# A minibinder against a cold shock domain-containing protein from Anaerobutyricum hallii

Target sequence: MKGIVKWYNGKKGFGFIYGTGCDKDNSNEVLPEYFVHSSQIQGKKPKEFDMVNFQPSKDKKGNVALNVKKAKYDTRYDPRCYIAERILEEYDMKIPCLTWMDILFENMREIYNYLRAKSENDAKELKRLTEKYGLDKVPEEEIPLCISQGSYELYVQWKKEEEELFANELMSIS

Starting binder: GLIRQLVQLFRQFVQSLVRQMRQHIARNRDDDDDDDDFFDELRDALAPFFVRFRQLLRELRRQRRR

Co-folded model of the target and the binder:
């Protein structure tokens, strides 16, 4: 099961996890909570809002998390994100901000790689990123936004959709 | 309106991300070992953005129910 760490007290050796991965139809604001003891943590000590894989179980006191391991962040299992996605789908609106958050977390390293390569004048890395994201066609100030979209084509589509949203909002005011 | 606010919030998010990455790069030019800890700290520091973003989406959901 996917979960997100509610809190973990490293000194006392226990905490709680929100269960987020067992109900794809669950858009509720109240998530099941699972107690975790330090003996069940595999690898690094977890932090608040870390994403984890765990085995859900029950004991005499309630829900417990077994075999807790840090997982790659995925916005589909973050309640701070997926409620937004369902609302936008219900409006039949393809606002890129939700999908951009998902892509942005997956592409945070590539934005960082670009900024570091610019700072260090790493021509090889700059060439790689320019070819991957079509950055030669992107204004300098927009390059992080373009990388956040995952491709030049998605960046162009985002700009087009942004213009359409502003136009539709103006028409609703009049 | 709310849709414009959502789009602007995302642009502010990207700008904040870039600013924090540039600050980290400037402080840690010679130390590659800090990057994993930096990305963990960055995710935590962006929590206010997620809170504000959810507040706007809840308001949009409330308007749709009417």
């Amino acid at each position: 099961m996917k979960g997100i760490v509610k809190w973990y007290n490293g000194k006392k050796g226990f905490g709680f996890i929100y269960g987020t991965g067992c109900d794809k139809d669950n858009s509720n604001e109240v998530l099941p909570e699972y107690f975790v003891h330090s003996s069940q943590i595999q690898g690094k000590k977890p932090k608040e809002f870390d994403m984890v894989n765990f085995q859900p179980s029950k004991d005499k006191k309630g829900n417990v998390a077994l075999n807790v391991k840090k997982a790659k962040y995925d916005t589909r299992y973050d309640p701070r994100c997926y409620i937004a996605e369902r609302i936008l789908e219900e409006y039949d609106m393809k606002i890129p901000c939700l999908t951009w958050m998902d892509i942005l977390f997956e592409n945070m390293r590539e934005i960082y790689n670009y900024l570091r390569a610019k700072s260090e004048n790493d021509a090889k890395e700059l060439k790689r990123l320019t070819e991957k994201y079509g950055l030669d066609k992107v204004p300098e100030e927009e390059i992080p936004l373009c990388i956040s979209q995952g491709s030049y084509e998605l960046y162009v589509q985002w700009k087009k959709e942004e213009e359409e949203l502003f136009a539709n909002e103006l028409m609703s005011i009049s | 309106g709310l849709i414009r606010q959502l789009v602007q919030l995302f642009r502010q998010f990207v700008q904040s991300l870039v600013r924090q990455m540039r600050q980290h790069i400037a402080r840690n030019r010679d130390d590659d070992d800090d990057d994993d800890d930096f990305f963990d700290e960055l995710r935590d520091a962006l929590a206010p953005f997620f809170v504000r973003f959810r507040q706007l989406l809840r308001e949009l959901r409330r308007q749709r129910r009417r």

The site is a largely helical surface of the target. Its nonpolar residues include W100, M101, L104, F105, M108, Y112 and L115, with charged residues such as R109, R116, E142 and E162 around them. The binder lays two helices against it.

All structures and binding effects here are model predictions, so experiments might show something different. Each mutant is built on the incumbent, the best design so far, and compared with it. Mutations always refer to the binder.

## R11G+F39E+D40E

Binder R11 forms salt bridges with target E142 and E162, F39 rests on target M108, R109 and Y112, and D40 pairs with target K70. Introduced into the binder, these mutations give a predicted affinity that is compromised.

The pose shifts. E39 pairs with target R109, but G11 and E40 hold no lasting contact. One new salt bridge probably cannot repay the lost charge pairs and aromatic packing, and glycine may also loosen the first helix.

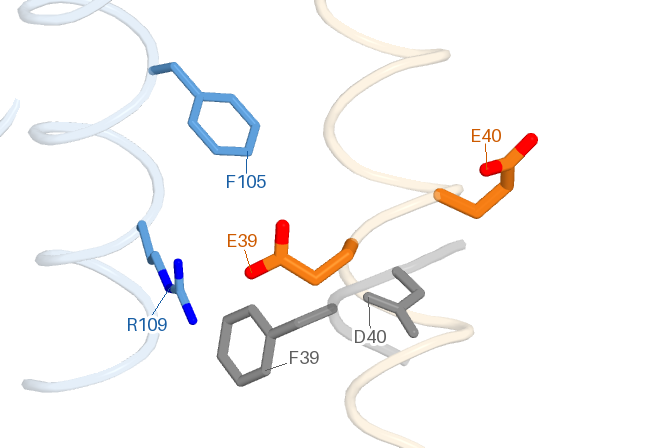
D40E and F39E near target F105 and R109, with the old binder laid onto the new pose, old side chains gray, new ones orange and target residues blue. Here and below, any dashes link polar atoms that lie close in one sampled model; the text counts only contacts that most of the models share.

## R11S+L17E+R61L

Here R11 again gives up its acidic partners, while binder L17 lies on target L104 and M108, and R61 on target I87. In the presence of these mutations, modelled binding appears diminished.

In a shifted pose, S11 only grazes target L145 and W158, E17 keeps target M108, and L61 meets target Y91. Both mutants lacking R11 fall behind, suggesting that its charge matters, though a carboxylate on the nonpolar patch could also be costly.

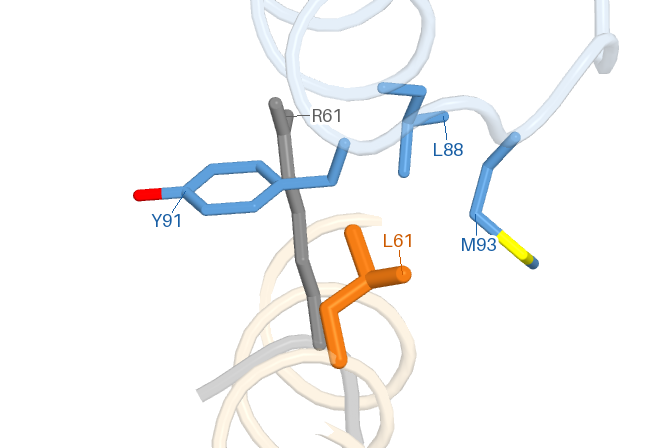
R61L near target L88, Y91 and M93, with the old binder laid onto the new pose.

## D40N+F49H+R64F

Binder D40 sits between opposite charges, target K70 and D50. F49 touches target M101, and R64 leans on target Y91 with a backbone hydrogen bond. In this mutant, predicted recognition of the target is intact.

The pose moves, and none of the new residues keeps a steady contact. The original interactions at these positions therefore seem dispensable.

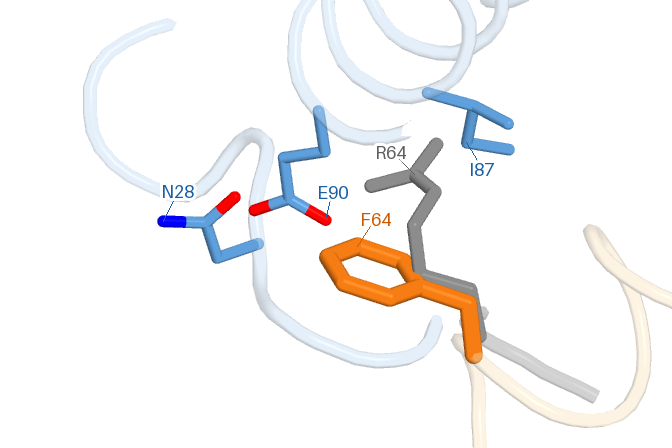
R64F near target N28, I87 and E90, with the old binder laid onto the new pose.

## N28Y+F39I+R43V

Binder N28, in the loop, brushes target R116. F39 covers target M108, R109 and Y112, and R43 lies against target Y73 and F105. The binder bearing these mutations is predicted to perform like the incumbent.

The pose shifts, with I39 still on target R109 and Y112, V43 on target F105, and Y28 free. Position 39 apparently can manage with a nonpolar side chain that has no ring.

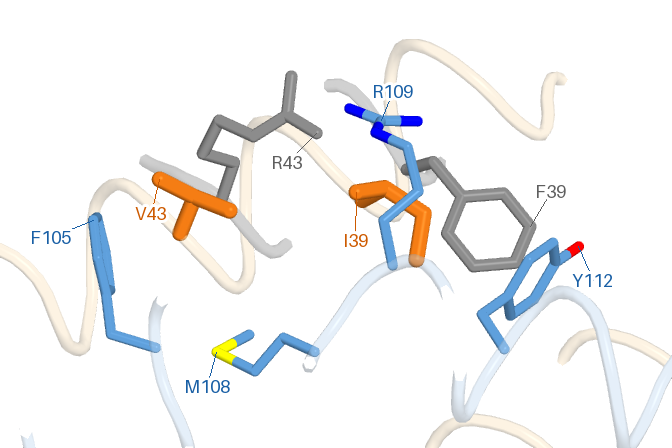
R43V and F39I near target F105, M108, R109 and Y112, with the old binder laid onto the new pose.

## D36E+F39Y

Binder D36 forms a salt bridge with target R109, which F39 also contacts along with target M108 and Y112. Relative to the incumbent, this pair does not appreciably alter the computed association.

Both replacements keep their predecessors' partners, as might be expected when the charge and the ring are preserved.

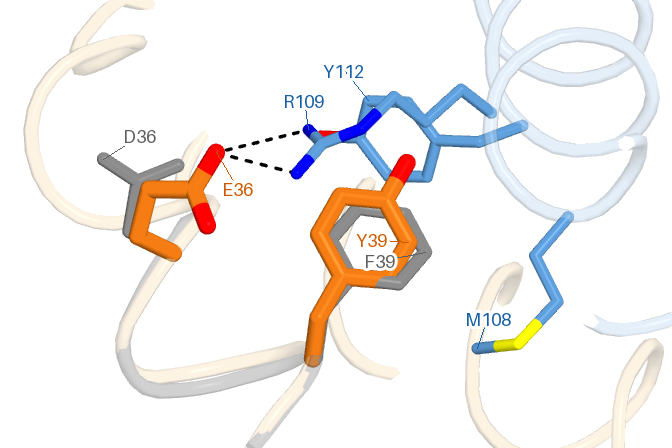
F39Y and D36E near target M108, R109 and Y112.

## F50I+Q63P

Binder F50 sits on target M101 and F105, while Q63 has only a glancing contact with target Y91. Introduced into the binder, these mutations leave the predicted affinity conserved.

The pose shifts, I50 only just reaches the same pair, and P63 makes no steady contact. Close packing at 50 seems optional, and proline is probably tolerated because it falls near the end of the helix.

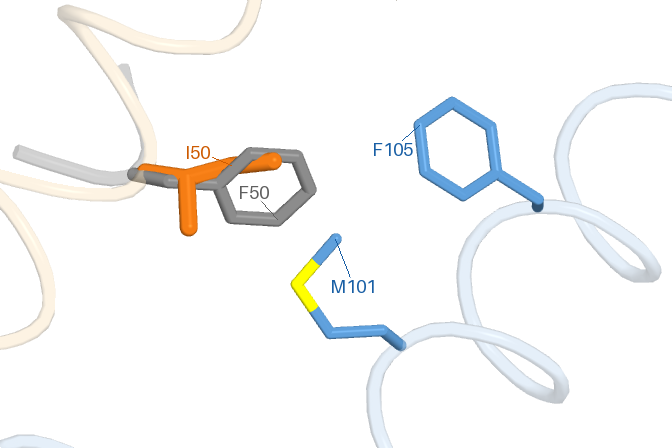
F50I near target M101 and F105, with the old binder laid onto the new pose.

## F10Y+I25G+R64L

Binder F10 nestles among target C97, W100, M101, L145 and W158. I25 contacts target Y112, L115 and R116, and R64 lies on target Y91. In the presence of these mutations, predicted binding appears sharply diminished.

No reliable pose emerges. Plausible causes are a hydroxyl forced into nonpolar surroundings at 10 and the loss of the side chain at 25, but their effects cannot be separated.

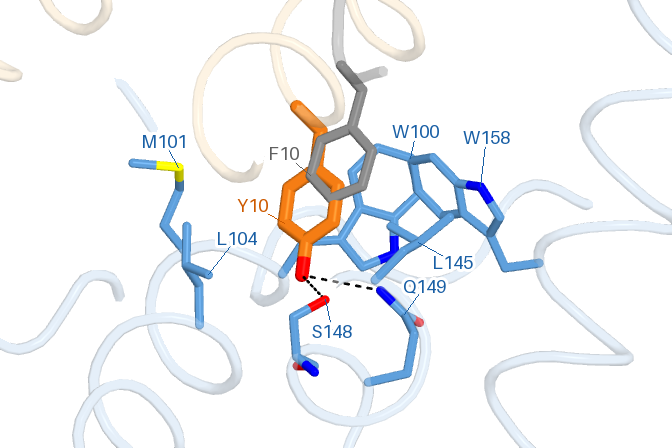
F10Y near target W100, M101, L104, L145 and W158.

## R43E+F53R+R64L

Binder R43 contacts target Y73 and F105, F53 contacts target C97 and M101, and R64 contacts target Y91. In this mutant, predicted recognition of the target is better, and it becomes the incumbent.

E43 stays on target F105. R53 keeps target M101, lies along target R80 and hydrogen bonds to its backbone. L64 reaches target Y91, M93 and I173. Arginine can pack with its stem while bonding with its tip, and leucine suits a nonpolar patch, so either may contribute. Since R64L also appears in the preceding mutant, it is unlikely to explain that collapse alone.

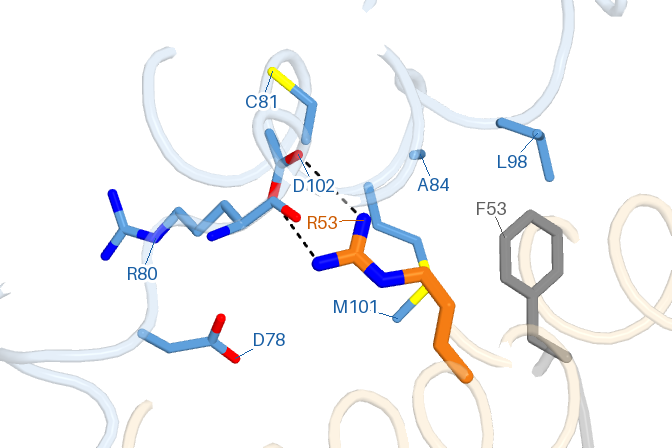
F53R near target D78, R80, L98, M101 and D102.

## L17Y+L46I+V51L

In the new incumbent, binder L17 touches target M108, L46 skims the same residue, and V51 has no regular partner. The binder bearing these mutations is predicted to underperform the incumbent by a wide margin.

Y17 lies on target L104 and M108 and hydrogen bonds to the L104 backbone. I46 meets target F105, and L51 stays free. Elsewhere, binder R4 loses its salt bridge with target E169, and L57 leaves target I87. The local contacts do not explain so large a drop, though the bulky ring may disturb how the helices sit.

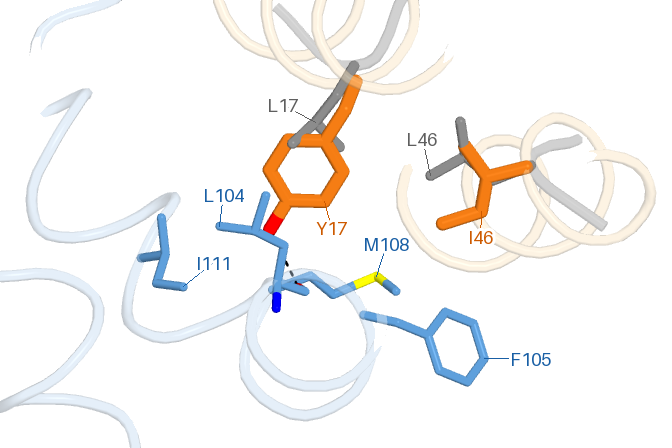
L17Y and L46I near target L104, F105, M108 and I111, with the old binder laid onto the new pose.

## V14K+L17M

Binder V14 rests on target P144 and L145, and L17 on target M108. Relative to the incumbent, this pair strengthens the predicted association, and both mutations are carried forward.

K14 lies against target L104 and forms a salt bridge with target E142, while M17 spans target L104 and M108. Binder D35 also gains a salt bridge with target R116. Lysine's length probably lets it cross a nonpolar surface to reach a charge. Flexible, uncharged methionine may fit where glutamate and tyrosine do not, although neither mutation is tested alone.

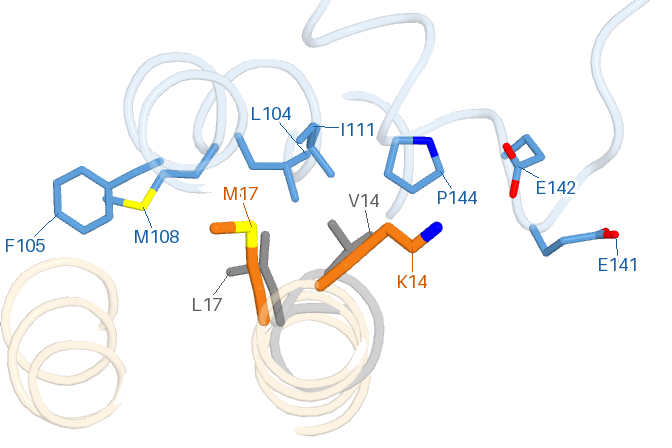
V14K and L17M near target L104, M108, E142 and P144.

## H24W+R53F

Binder H24 lies on target Y112. In this incumbent, R53 touches target M101, hydrogen bonds to the backbone of target L98 and pairs with target D102. Introduced into the binder, these mutations give a severely compromised predicted affinity.

The pose shifts and neither aromatic residue finds a steady partner. Losing the polar anchor at 53 is a likely cause. However, phenylalanine holds contacts there in the starting design, so the bulk of W24 may share the blame.

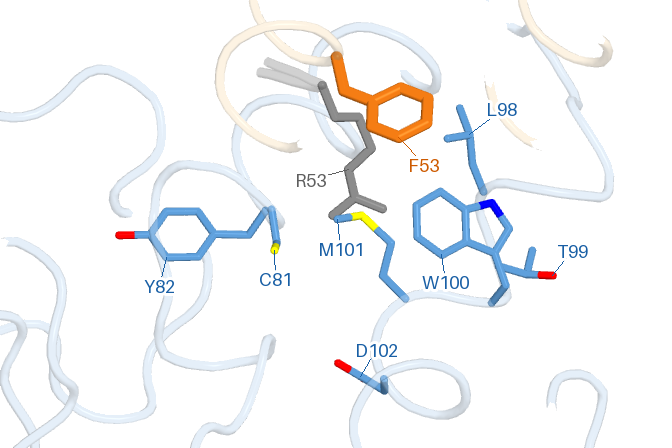
R53F near target C81, L98, M101 and D102.

## G1S+K14Y

Binder G1 has no regular partner, and K14 contacts target L104 and E142. In the presence of these mutations, predicted binding appears unaffected, so the incumbent keeps its place.

S1 remains free. Y14 covers target L104, P144 and L145 and hydrogen bonds to the backbone of target E141. Broader packing with a polar tip seems able to stand in for the salt bridge.

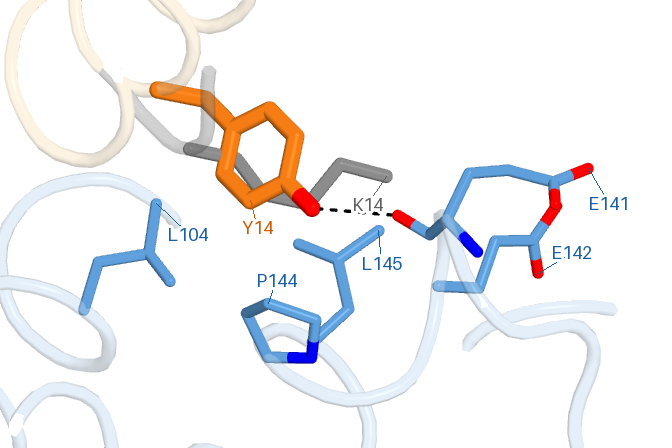
K14Y near target L104, E141, E142, P144 and L145.

## F39Y+D44M

Binder F39 still lies on target M108, R109 and Y112, while D44 makes no lasting contact. In this mutant, computed recognition of the target is intact.

Y39 again keeps the same partners. M44 picks up target F49, and binder D35 loses its salt bridge with target R116. These peripheral changes appear either minor or mutually offsetting.

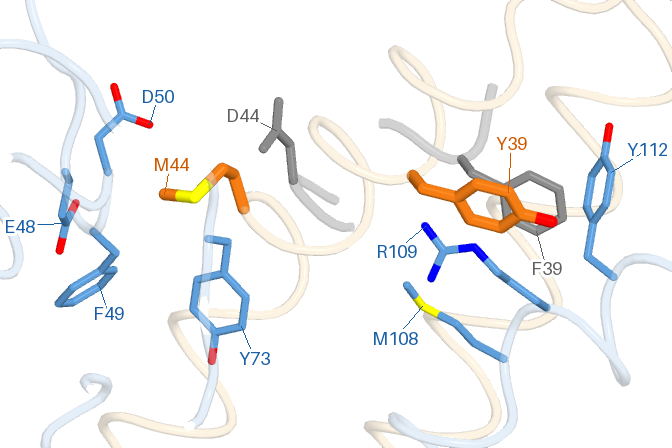
F39Y and D44M near target F49, Y73, M108, R109 and Y112.

## L9G+I25N

Binder L9 touches target M101, and I25 sits against target Y112, L115 and R116. The binder bearing these mutations is predicted to fall far below the incumbent.

It cannot be placed on the target with confidence. Both mutants that remove I25 end this way, which suggests a need for nonpolar bulk there. Glycine at 9 could also contribute by removing packing and destabilizing the helix.

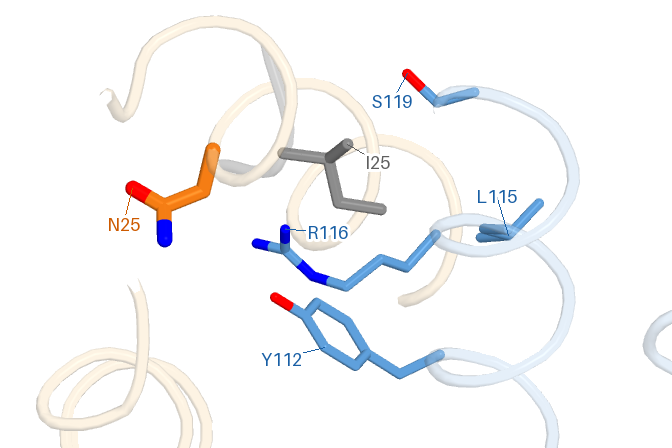
I25N near target Y112, L115, R116 and S119, with the mutant laid onto the earlier design's pose.

## L6Y+M21D+F50Y

Binder L6 contacts target C97, M21 lies among target M108, I111, Y112 and L115, and F50 covers target M101 and F105. Relative to the incumbent, these mutations greatly weaken the predicted association.

No dependable pose is found. M21D is the leading suspect on chemical grounds, since burying a carboxylate among nonpolar residues costs it its water. Either tyrosine could also crowd the interface.

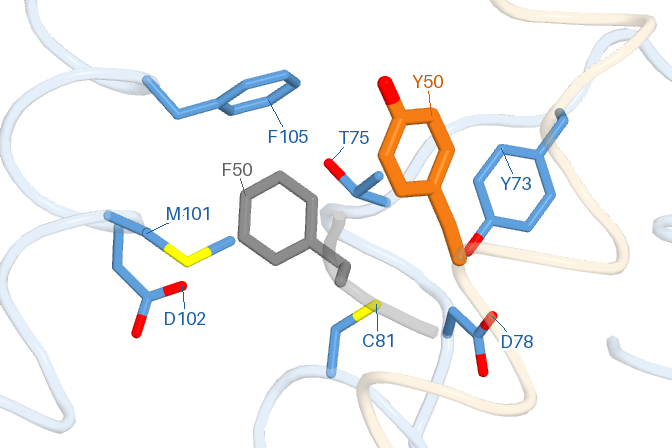
F50Y near target Y73, D78, M101, D102 and F105, with the mutant laid onto the earlier design's pose.

## R29Y+E43L

Binder R29, in the loop, lightly touches target R116 and E120, and E43 lies on target F105 and M108. Introduced into the binder, this pair leaves the predicted affinity badly compromised.

Neither Y29 nor L43 holds a steady contact. That hardly explains the size of the loss, especially as valine is tolerated at 43 in an earlier mutant.

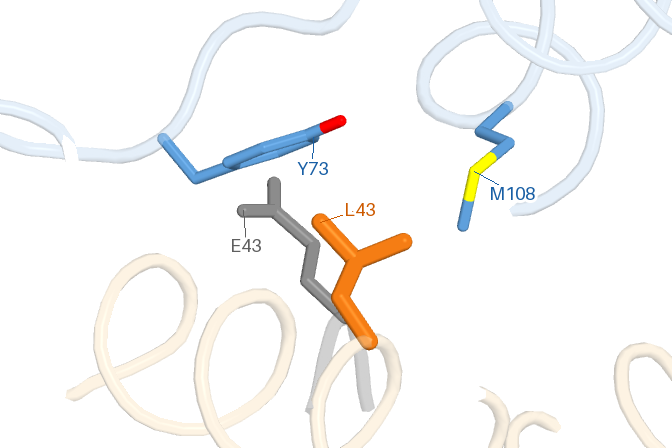
E43L near target Y73 and M108, with the old binder laid onto the new pose.

## K14S+V18D+D44G

Binder K14 contacts target L104 and E142, V18 touches target P144, and D44 is free. In the presence of these mutations, predicted binding appears diminished.

S14 and D18 only graze target L104 and L115, respectively. G44 makes no steady contact, and binder M21 loses target I111. Serine probably lacks the reach of lysine or tyrosine, while aspartate brings charge to a nonpolar patch.

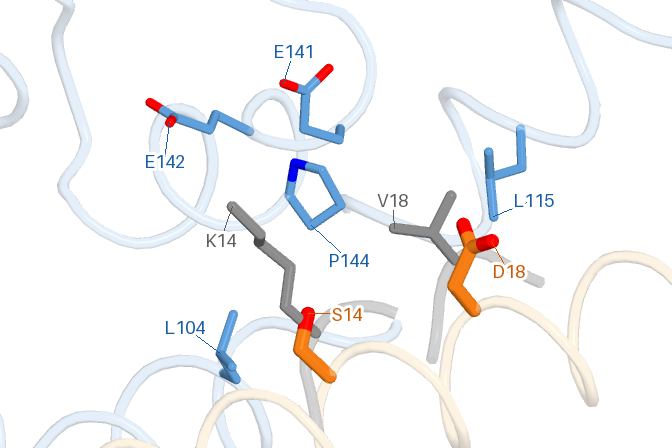
K14S and V18D near target L104, L115, E141, E142 and P144.

## The final design

The best design overall carries R43E+F53R+R64L and V14K+L17M. It has a confidently modelled interface and is predicted to bind far better than the starting binder.

Final binder: GLIRQLVQLFRQFKQSMVRQMRQHIARNRDDDDDDDDFFDELEDALAPFFVRRRQLLRELRRQLRR

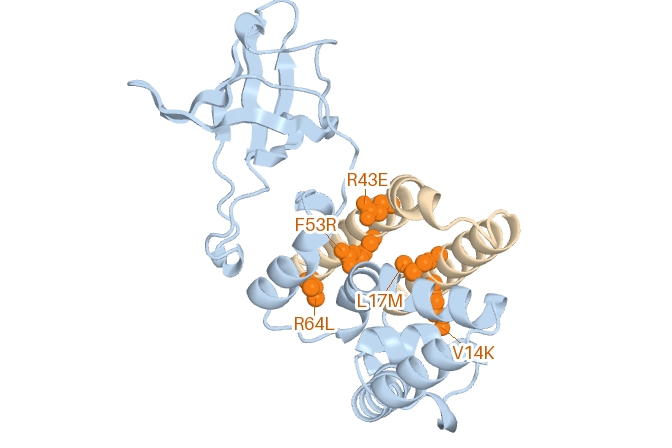
The final complex, with the target pale blue, the binder pale orange and the side chains that differ from the start shown as orange spheres.

## What the target wants

The predictions favor a nonpolar stripe along the binder's first helix, with F10, F13, M17, M21 and I25 following the target from W100 to L115. Beside it, they favor R11 for target E162, and a long, polar-tipped residue at 14, either lysine or tyrosine, reaching toward target E141 and E142.

On the second helix, the favored combination has E43 against target F105 and M108, R53 bonding to target D102 and the nearby backbone, and L64 on target Y91 and M93. Position 39 accepts phenylalanine, tyrosine or isoleucine, and positions 40, 44, 49 and 63 appear tolerant.

The predictions argue against acidic residues at 17, 18, 21 or 39, very small ones at 9, 11, 14 or 25, and asparagine at 25. Larger or more polar rings at 10, 17 and 24 also look risky, as does R29Y+E43L. Every mutant combines several changes, so each single-position preference remains an inference.